Reshaping an antibody interface against a TRAM domain-containing protein

The starting design is an antibody Fv that rests against strands and loops of its target, mostly through the light chain. The target is a TRAM domain-containing protein from Verrucomicrobiota, possibly just one domain of it. Every complex described here is a computed model, and every outcome is a prediction rather than a measurement.

Target sequence: MQRPKVDDQLTLLTDTGKAEALCAEVLDDPAVEDGIILKVLARGSFERGQQCWIEDEDGSKIGATVKGVEPKQTIDTEVTLSAVLPSE

Starting design: VH: EVQLVQSGAEVKKPGDSLKISCKGSGYTFTDYPIGWVRQKPGKGLEWMGIIFPGNSDTRYSPSSLGQVSISVDKSISTAYLQWSSLKASDTAMYYCARLYYDESLGYYTPAFAYWGQGTLVTVSS VL: QSVLTQPPSVSAAPGQKVTISCSGSNSSFALFGASWYQQLPETAPKLLIYEHDERPSGIPDRFSGSKSGTSATLGITGLQTGDEADYYCGTYDPRKETFVFGTGTKVTVL

The two are predicted to dock like this:
Amino acid sequence: MQRPKVDDQLTLLTDTGKAEALCAEVLDDPAVEDGIILKVLARGSFERGQQCWIEDEDGSKIGATVKGVEPKQTIDTEVTLSAVLPSE
Amino acid sequence: EVQLVQSGAEVKKPGDSLKISCKGSGYTFTDYPIGWVRQKPGKGLEWMGIIFPGNSDTRYSPSSLGQVSISVDKSISTAYLQWSSLKASDTAMYYCARLYYDESLGYYTPAFAYWGQGTLVTVSS
Amino acid sequence: QSVLTQPPSVSAAPGQKVTISCSGSNSSFALFGASWYQQLPETAPKLLIYEHDERPSGIPDRFSGSKSGTSATLGITGLQTGDEADYYCGTYDPRKETFVFGTGTKVTVL
Repeated sequence: MQRPKVDDQLTLLTDTGKAEALCAEVLDDPAVEDGIILKVLARGSFERGQQCWIEDEDGSKIGATVKGVEPKQTIDTEVTLSAVLPSE
Repeated sequence: EVQLVQSGAEVKKPGDSLKISCKGSGYTFTDYPIGWVRQKPGKGLEWMGIIFPGNSDTRYSPSSLGQVSISVDKSISTAYLQWSSLKASDTAMYYCARLYYDESLGYYTPAFAYWGQGTLVTVSS
Repeated sequence: QSVLTQPPSVSAAPGQKVTISCSGSNSSFALFGASWYQQLPETAPKLLIYEHDERPSGIPDRFSGSKSGTSATLGITGLQTGDEADYYCGTYDPRKETFVFGTGTKVTVL
């Protein structure tokens, strides 16, 4: 999977199902080789520590861990994810 | 049966204050957001704002922010739209509408499934 | 203020099909699907479609919806004189934190 960009449409795949997400921010994790921190606007419920897959529009996947959950007082939820991009 | 019943038509002059109401019934009022939508004569639908009655969190459209106030009285399952000083350009039909909640997915969809009958507000000198 | 853009009008004979487009910004349909509303003369809007292609109970299957990128489409097949109305799309824009309606389309049955 290539590095996500702001406004990319992503799918979060969990043990309980799929959740649509919009990429809001991508940061490098300087402590982890090829590590990234994503903030996404997502539908659904998430828990800190939860494992999931991030799937892009091409169907490529990477593993991710939920590091933060900030529910908005509206319709969507802000989720912070950590992931490691595959080497090329 | 989910129903939204609005207060009656109003004829006002510029500078008047006004508070119109929307009473919800047939559901748990505090579980569902209520939006306000205006329709000026011969024009389309315009979202004005939305309130989450459980915690009174309120969002306004850019054109409505600072122009109107949205509030609720949870004890009587009623939402309000209020002006401190009406303008002639406030002449419109005003609807309240409730969001759809998808129980199978456990979240709201951005769709207004239930609508009040409308309150016509006429502001003329 | 941003709105979803629709053609002002469409028309067709009874029994024909019409389609109505709804064009948004990059974020308009990025997370949430389109809703579609029918407004008969002097009545409140009625929800026809939500989440791009879902129909509430009581809406006939000749009303259909779809999405492509930043656009949504409402289709009406088997057009009837009772379908003469104004039609609006809508959604929630998560970047702007606003609900948005389309400019509206008048459907005329010839």

Residues are numbered sequentially along each chain, not by an antibody scheme. In CDR-L1, light Ala30 and Leu31 cover the target strand running from Glu20 to Leu22, with Leu31 also reaching target Leu41, Ala42 and Arg43. Light Phe32, Tyr92 and Phe99 gather around target Ile75. Salt bridges join light Glu51 to target Arg43 and light Arg95 to target Asp7. Heavy Phe52 leans on target Thr74, and heavy Tyr107 on target Arg43 and Gly44. Each mutant is built from and compared with the reference, meaning the best design so far.

Mutant 1. Heavy p.Asp57Leu + p.Thr109Glu + p.Pro110Tyr is predicted to diminish binding, so the starting design remains the reference. Heavy Thr109 only grazes target Arg43, while heavy Asp57 and Pro110 have no consistent partner. The mutant cannot be placed reliably on the target, and the old contacts do not explain why. Replacing a rigid proline and adding a charge beside it may change the shape of CDR-H3.

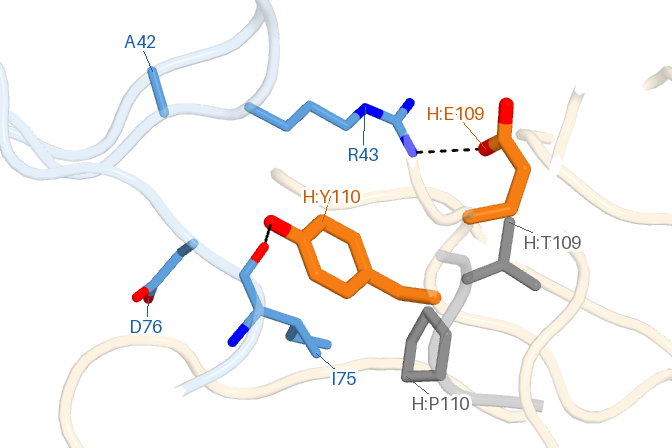
Heavy p.Pro110Tyr and p.Thr109Glu, with old side chains in gray, new ones in orange, and target Ala42, Arg43, Ile75 and Asp76 in blue. Here and below, any dashes link polar atoms that lie close in one sampled model; some don't hold up in repeat predictions, and the text doesn't count them.

Mutant 2. Light p.Ser28Asn + p.Pro94Ala ranks higher and becomes the reference. Light position 28 makes no lasting contact with either side chain. Light Pro94 brushes target Leu22, Leu41 and Asp76, and the alanine is similarly faint against Leu41, Lys72 and Asp76. Light Leu31 also slips off target Arg43. These contacts show no clear source of the gain, though removing the proline may let CDR-L3 settle more comfortably.

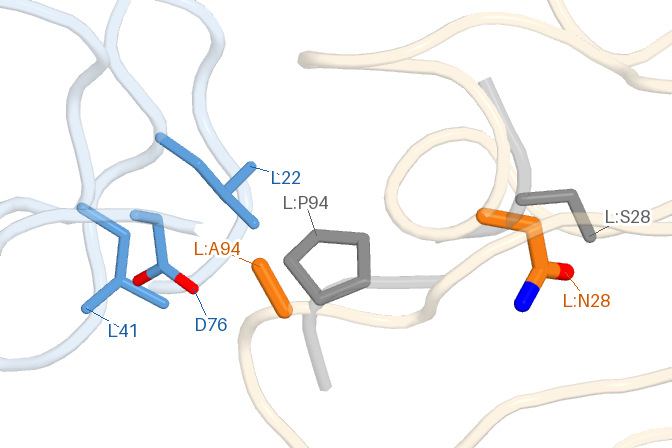
Light p.Pro94Ala and p.Ser28Asn, shown with target Leu22, Leu41 and Asp76.

Mutant 3. Heavy p.Asn55Gln + light p.Arg95Asp gives a predicted loss and is set aside. Heavy Asn55 only skims target Gln73, whereas light Arg95 pairs with target Asp7 and lies against Leu22. No dependable arrangement emerges for the mutant. The charge reversal is the likelier cause, since it would put one carboxylate opposite another, but the substitutions are not tested separately.

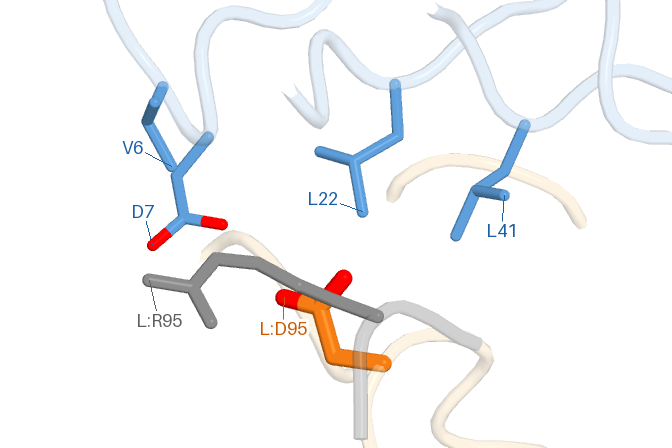
Light p.Arg95Asp, shown with target Val6, Asp7, Leu22 and Leu41.

Mutant 4. Light p.Tyr92Leu is expected to hurt, and the tyrosine stays. Its ring rests on target Ile75, while the leucine meets both Thr74 and Ile75. Target Arg43 picks up a backbone hydrogen bond with heavy Tyr108 and contact with light Leu31, but light Phe99 loses its hold on target Ile75. An aromatic ring may organize the cluster around that isoleucine in a way that leucine cannot.

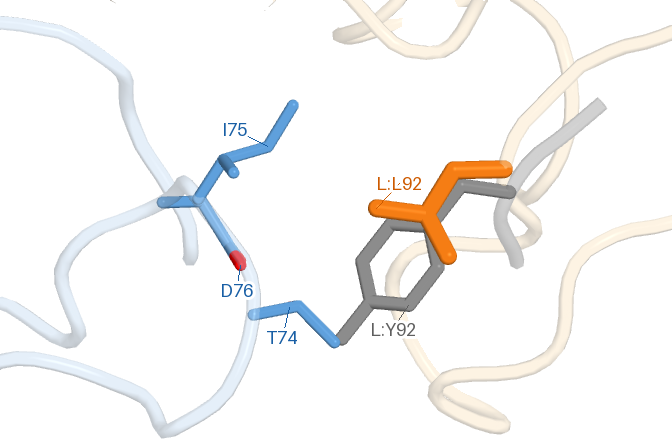
Light p.Tyr92Leu beside target Thr74, Ile75 and Asp76.

Mutant 5. Light p.Thr98Val is predicted to boost binding and is carried forward. Neither side chain steadily engages the target, so contacts offer no explanation. Valine keeps threonine's branched shape while exchanging a hydroxyl for a methyl, which could affect how CDR-L3 holds the neighboring light Phe99.

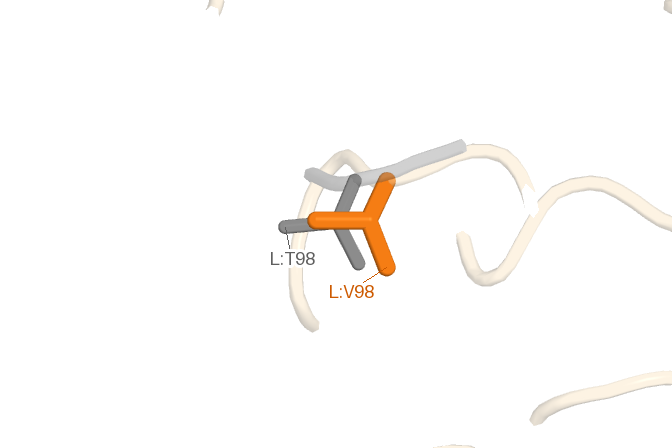
Light p.Thr98Val, with no target residue near enough to draw.

Mutant 6. Light p.Asn26Asp + p.Glu51Asp + p.Arg95Tyr ranks far lower, leaving the reference unchanged. Light Asn26 hydrogen-bonds to the backbone of target Asp7, light Glu51 pairs with target Arg43, and light Arg95 bridges to target Asp7 while touching Val6 and Ala24. The mutant has no trustworthy placement. Any of the changes could contribute: the first brings negative charge toward an acidic residue, the second shortens a salt-bridge partner, and the third removes a positive charge.

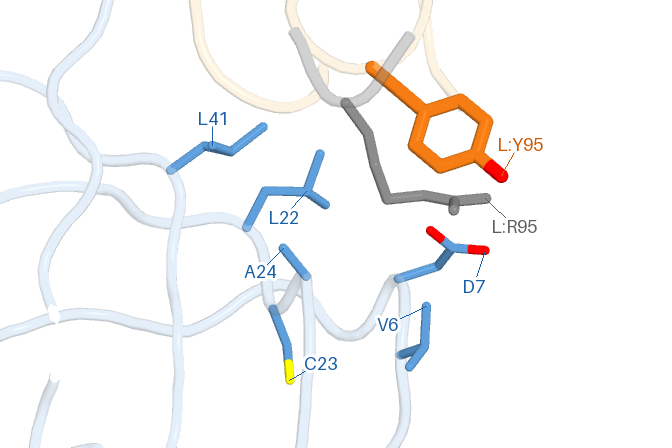
Light p.Arg95Tyr, shown with target Val6, Asp7, Leu22, Cys23, Ala24 and Leu41.

Mutant 7. Heavy p.Asn55Asp + light p.Phe29Ile brings a predicted gain, and both substitutions join the reference. Going in, heavy Asn55 is modeled with a hydrogen bond to target Gln73. The aspartate hardly reaches that glutamine, and heavy Asp57 takes over the bond. Light position 29 has no stable target contact before or after. The benefit could come from the rearranged CDR-H2 bonding or from altered packing within CDR-L1.

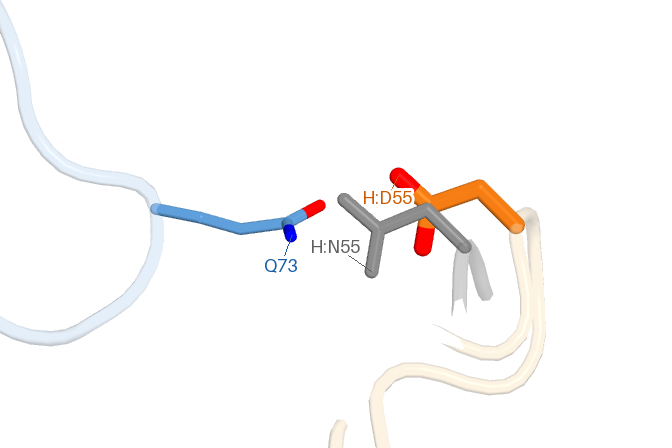
Heavy p.Asn55Asp next to target Gln73.

Mutant 8. Heavy p.Tyr107Arg + light p.Leu31Val ranks lower and is dropped. Heavy Tyr107 lies against target Arg43 and Gly44. The new arginine still meets target Arg43, but places positive charge next to positive charge. Light Val31 covers target Glu20, Ala21 and Leu22 just as the leucine does, and light Ser27 and Ala30 gain contact with target Leu22 and Gln9, respectively. Repulsion between the arginines is the most plausible cost.

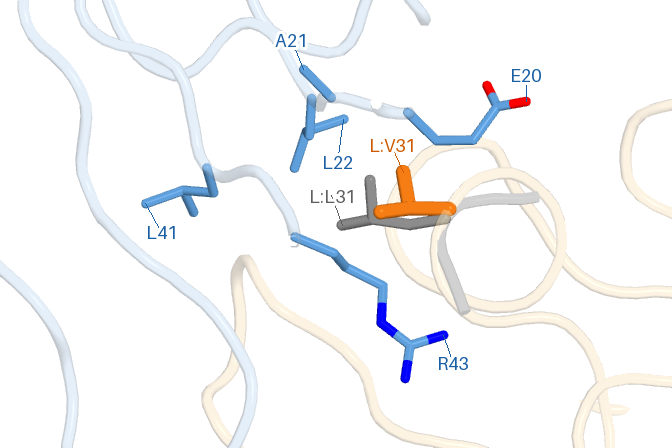
Light p.Leu31Val, shown with target Glu20, Ala21, Leu22, Leu41 and Arg43.

Mutant 9. For light p.Asn26Gln + p.Ser27Met + p.Arg95Asn, the predicted loss is large, and none is kept. Light Asn26 and Arg95 normally hold target Asp7 by its backbone and its charge, while light Ser27 just brushes target Leu22. How the mutant would sit is unresolved. The same is true of the earlier mutants lacking light Arg95, which suggests that its salt bridge is an anchor, although other substitutions accompany it each time.

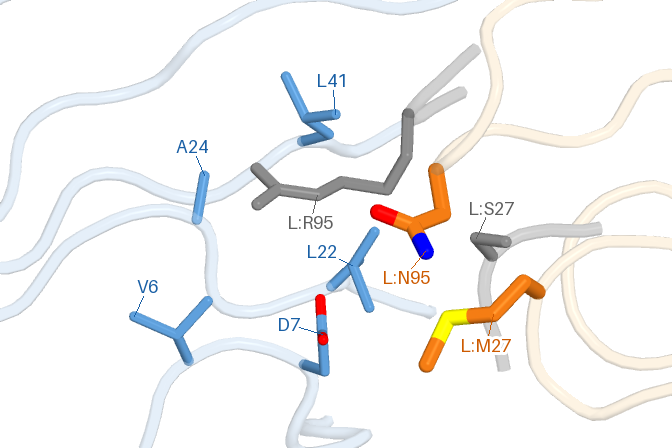
Light p.Arg95Asn and p.Ser27Met, shown with target Val6, Asp7, Leu22, Ala24 and Leu41.

Mutant 10. Heavy p.Thr109Ala + light p.Phe32Ser is predicted to diminish binding, so the reference stands. Heavy position 109 is marginal to the interface either way. Light Phe32, however, presses against target Arg43, Ile75 and Asp76, and the serine offers only a backbone hydrogen bond with Arg43. Light Leu31 gains target Leu41, but light Phe99 again parts from target Ile75. Losing the ring's broad nonpolar surface probably matters most.

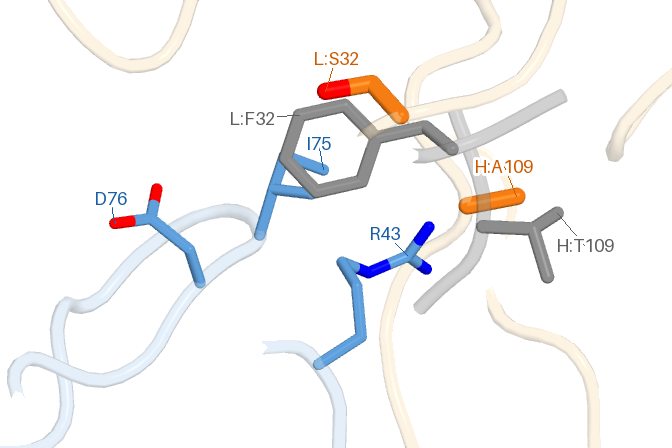
Light p.Phe32Ser and heavy p.Thr109Ala near target Arg43, Ile75 and Asp76.

Mutant 11. Heavy p.Tyr108Glu + light p.Ser27Thr is expected to hurt and goes no further. Heavy Tyr108 lightly touches target Arg43, Thr74 and Ile75. The glutamate keeps only a glancing contact with Arg43 and forms no salt bridge, despite its complementary charge. Light Thr27 settles onto target Leu22, and light Phe32 gains a backbone hydrogen bond with target Arg43. These additions may not repay the loss of an aromatic ring near target Ile75.

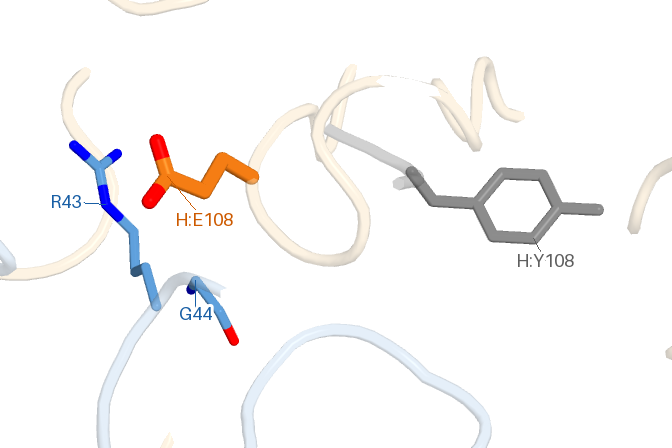
Heavy p.Tyr108Glu with target Arg43 and Gly44, the old binder overlaid on the new pose.

Mutant 12. Light p.Leu31Ile + p.Ala94Pro ranks far lower and is discarded. Light Ile31 keeps target Glu20, Ala21 and Leu22 and adds Gln9. Light Pro94 keeps the alanine's contact with target Leu41, adding Asp76 and a backbone hydrogen bond with Lys72. Light Ser27 and Ala30 gain contacts too, while heavy Asp57 loses its hydrogen bond to target Gln73. The contacts hardly account for so large a drop. Backbone strain from proline is possible and would agree with mutant 2, but neither mutant isolates it.

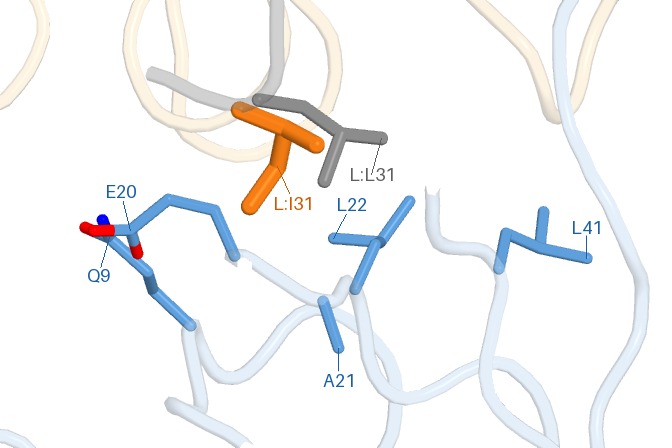
Light p.Leu31Ile beside target Gln9, Glu20, Ala21, Leu22 and Leu41.

Mutant 13. Light p.Leu31Val alone leaves predicted binding about level, so the reference keeps its leucine. Both side chains cover target Glu20, Ala21 and Leu22. Light Ala30 gains a backbone hydrogen bond with target Gln9, and heavy Asp57 trades its hydrogen bond to target Gln73 for simple packing. The smaller valine seems sufficient for this strand, which points to heavy p.Tyr107Arg as the liability in mutant 8.

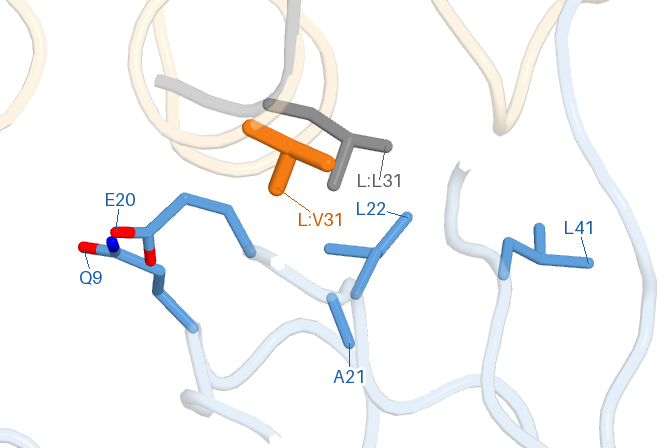
Light p.Leu31Val against target Gln9, Glu20, Ala21, Leu22 and Leu41.

Mutant 14. Heavy p.Tyr108Trp + light p.Leu31Val + light p.His52Asn is expected to help and becomes the reference. Where heavy Tyr108 only grazes the target, the tryptophan sits against target Ile75 and makes a backbone hydrogen bond with Arg43. Heavy Pro110 now reaches target Ile75 too, light Ser27 meets target Leu22, and heavy Asp57 again shifts from bonding to packing at target Gln73. Light Val31 keeps the strand contacts, and light position 52 has no steady partner either way. With the valine neutral alone, the larger ring is the likeliest contributor, though light Asn52 cannot be excluded.

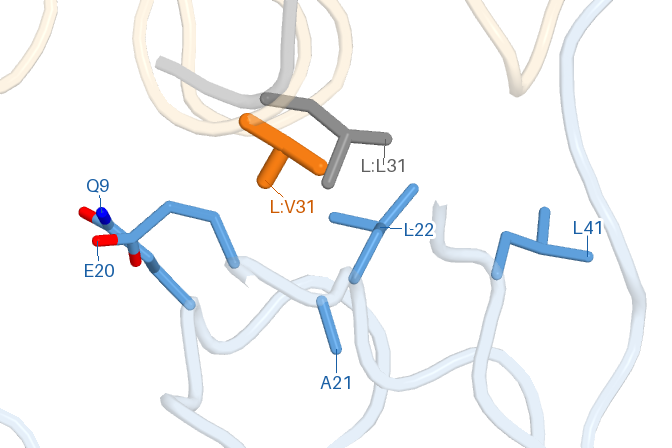
Light p.Leu31Val, shown with target Gln9, Glu20, Ala21, Leu22 and Leu41.

Mutant 15. Heavy p.Tyr107Phe ranks about the same and is not adopted. Either ring lies against target Arg43. The hydroxyl therefore looks dispensable, consistent with an aromatic face being a good partner for arginine's flat, positively charged end.

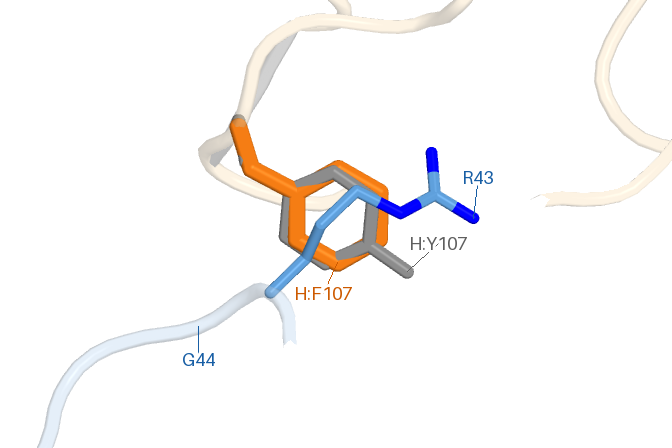
Heavy p.Tyr107Phe beside target Arg43 and Gly44.

Mutant 16. Light p.Ser27His + p.Val31Tyr + p.Tyr92Ala produces a large predicted loss, and the reference holds. Light Tyr31 extends beyond the valine's footprint, hydrogen-bonding to target Asp76 and the backbone of Leu41 and Ala42. But light Ala92 gives up the tyrosine's hydrogen bond to target Thr74 and its packing from Thr74 to Asp76, and light His27 is looser against target Leu22. Heavy Phe52 leaves target Gln73 and Thr74, and heavy Arg59 replaces heavy Asp57 at that glutamine. Together with mutant 4, this suggests that new contacts elsewhere do not readily make up for light Tyr92.

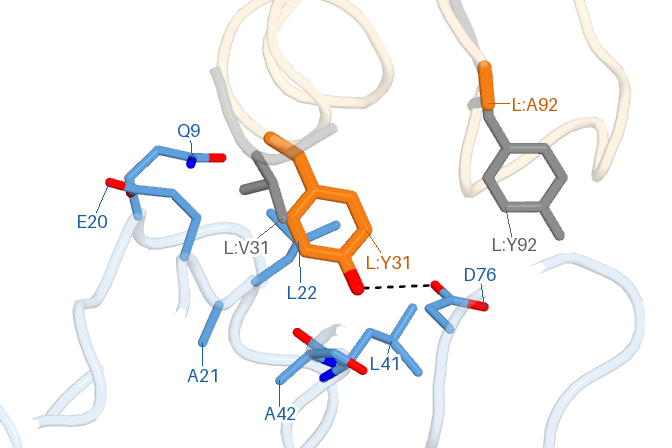
Light p.Val31Tyr and p.Tyr92Ala, shown with target Gln9, Glu20, Ala21, Leu22, Leu41, Ala42 and Asp76.

The best design overall is mutant 14, which ranks far higher than the start, with an interface predicted at moderate confidence. It carries heavy p.Asn55Asp + p.Tyr108Trp and light p.Ser28Asn + p.Phe29Ile + p.Leu31Val + p.His52Asn + p.Pro94Ala + p.Thr98Val.

Final design: VH: EVQLVQSGAEVKKPGDSLKISCKGSGYTFTDYPIGWVRQKPGKGLEWMGIIFPGDSDTRYSPSSLGQVSISVDKSISTAYLQWSSLKASDTAMYYCARLYYDESLGYWTPAFAYWGQGTLVTVSS VL: QSVLTQPPSVSAAPGQKVTISCSGSNSNIAVFGASWYQQLPETAPKLLIYENDERPSGIPDRFSGSKSGTSATLGITGLQTGDEADYYCGTYDARKEVFVFGTGTKVTVL

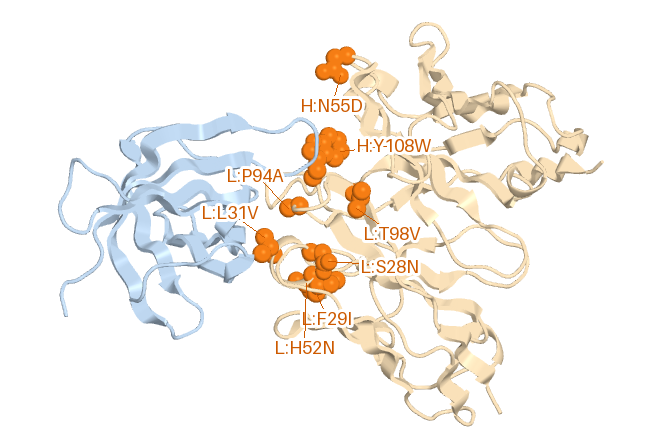
The whole final complex, with the target in pale blue, the binder in pale orange, and side chains that differ from the start as orange spheres.

For this target, the predictions favor an aromatic cradle around its Ile75: light Phe32, Tyr92 and Phe99 with heavy Trp108, flanked by heavy Phe52 on target Gln73 and Thr74. They also favor complementary charges, with light Arg95 facing target Asp7 and light Glu51 facing target Arg43. Light Asn26 supports the first pair, and the final model adds an untested salt bridge from light Glu97 to target Lys72. Tyrosine or phenylalanine suits heavy 107, and leucine or valine suits light 31. Within CDR-L3, valine is preferred to threonine at light 98, and probably alanine to proline at light 94.

The changes to avoid, by these predictions, are shrinking the rings around target Ile75, removing the positive charge opposite target Asp7, and placing like charge beside target Asp7 or Arg43. Extra contacts alone are a poor guide, since several mutants gain them and still rank lower.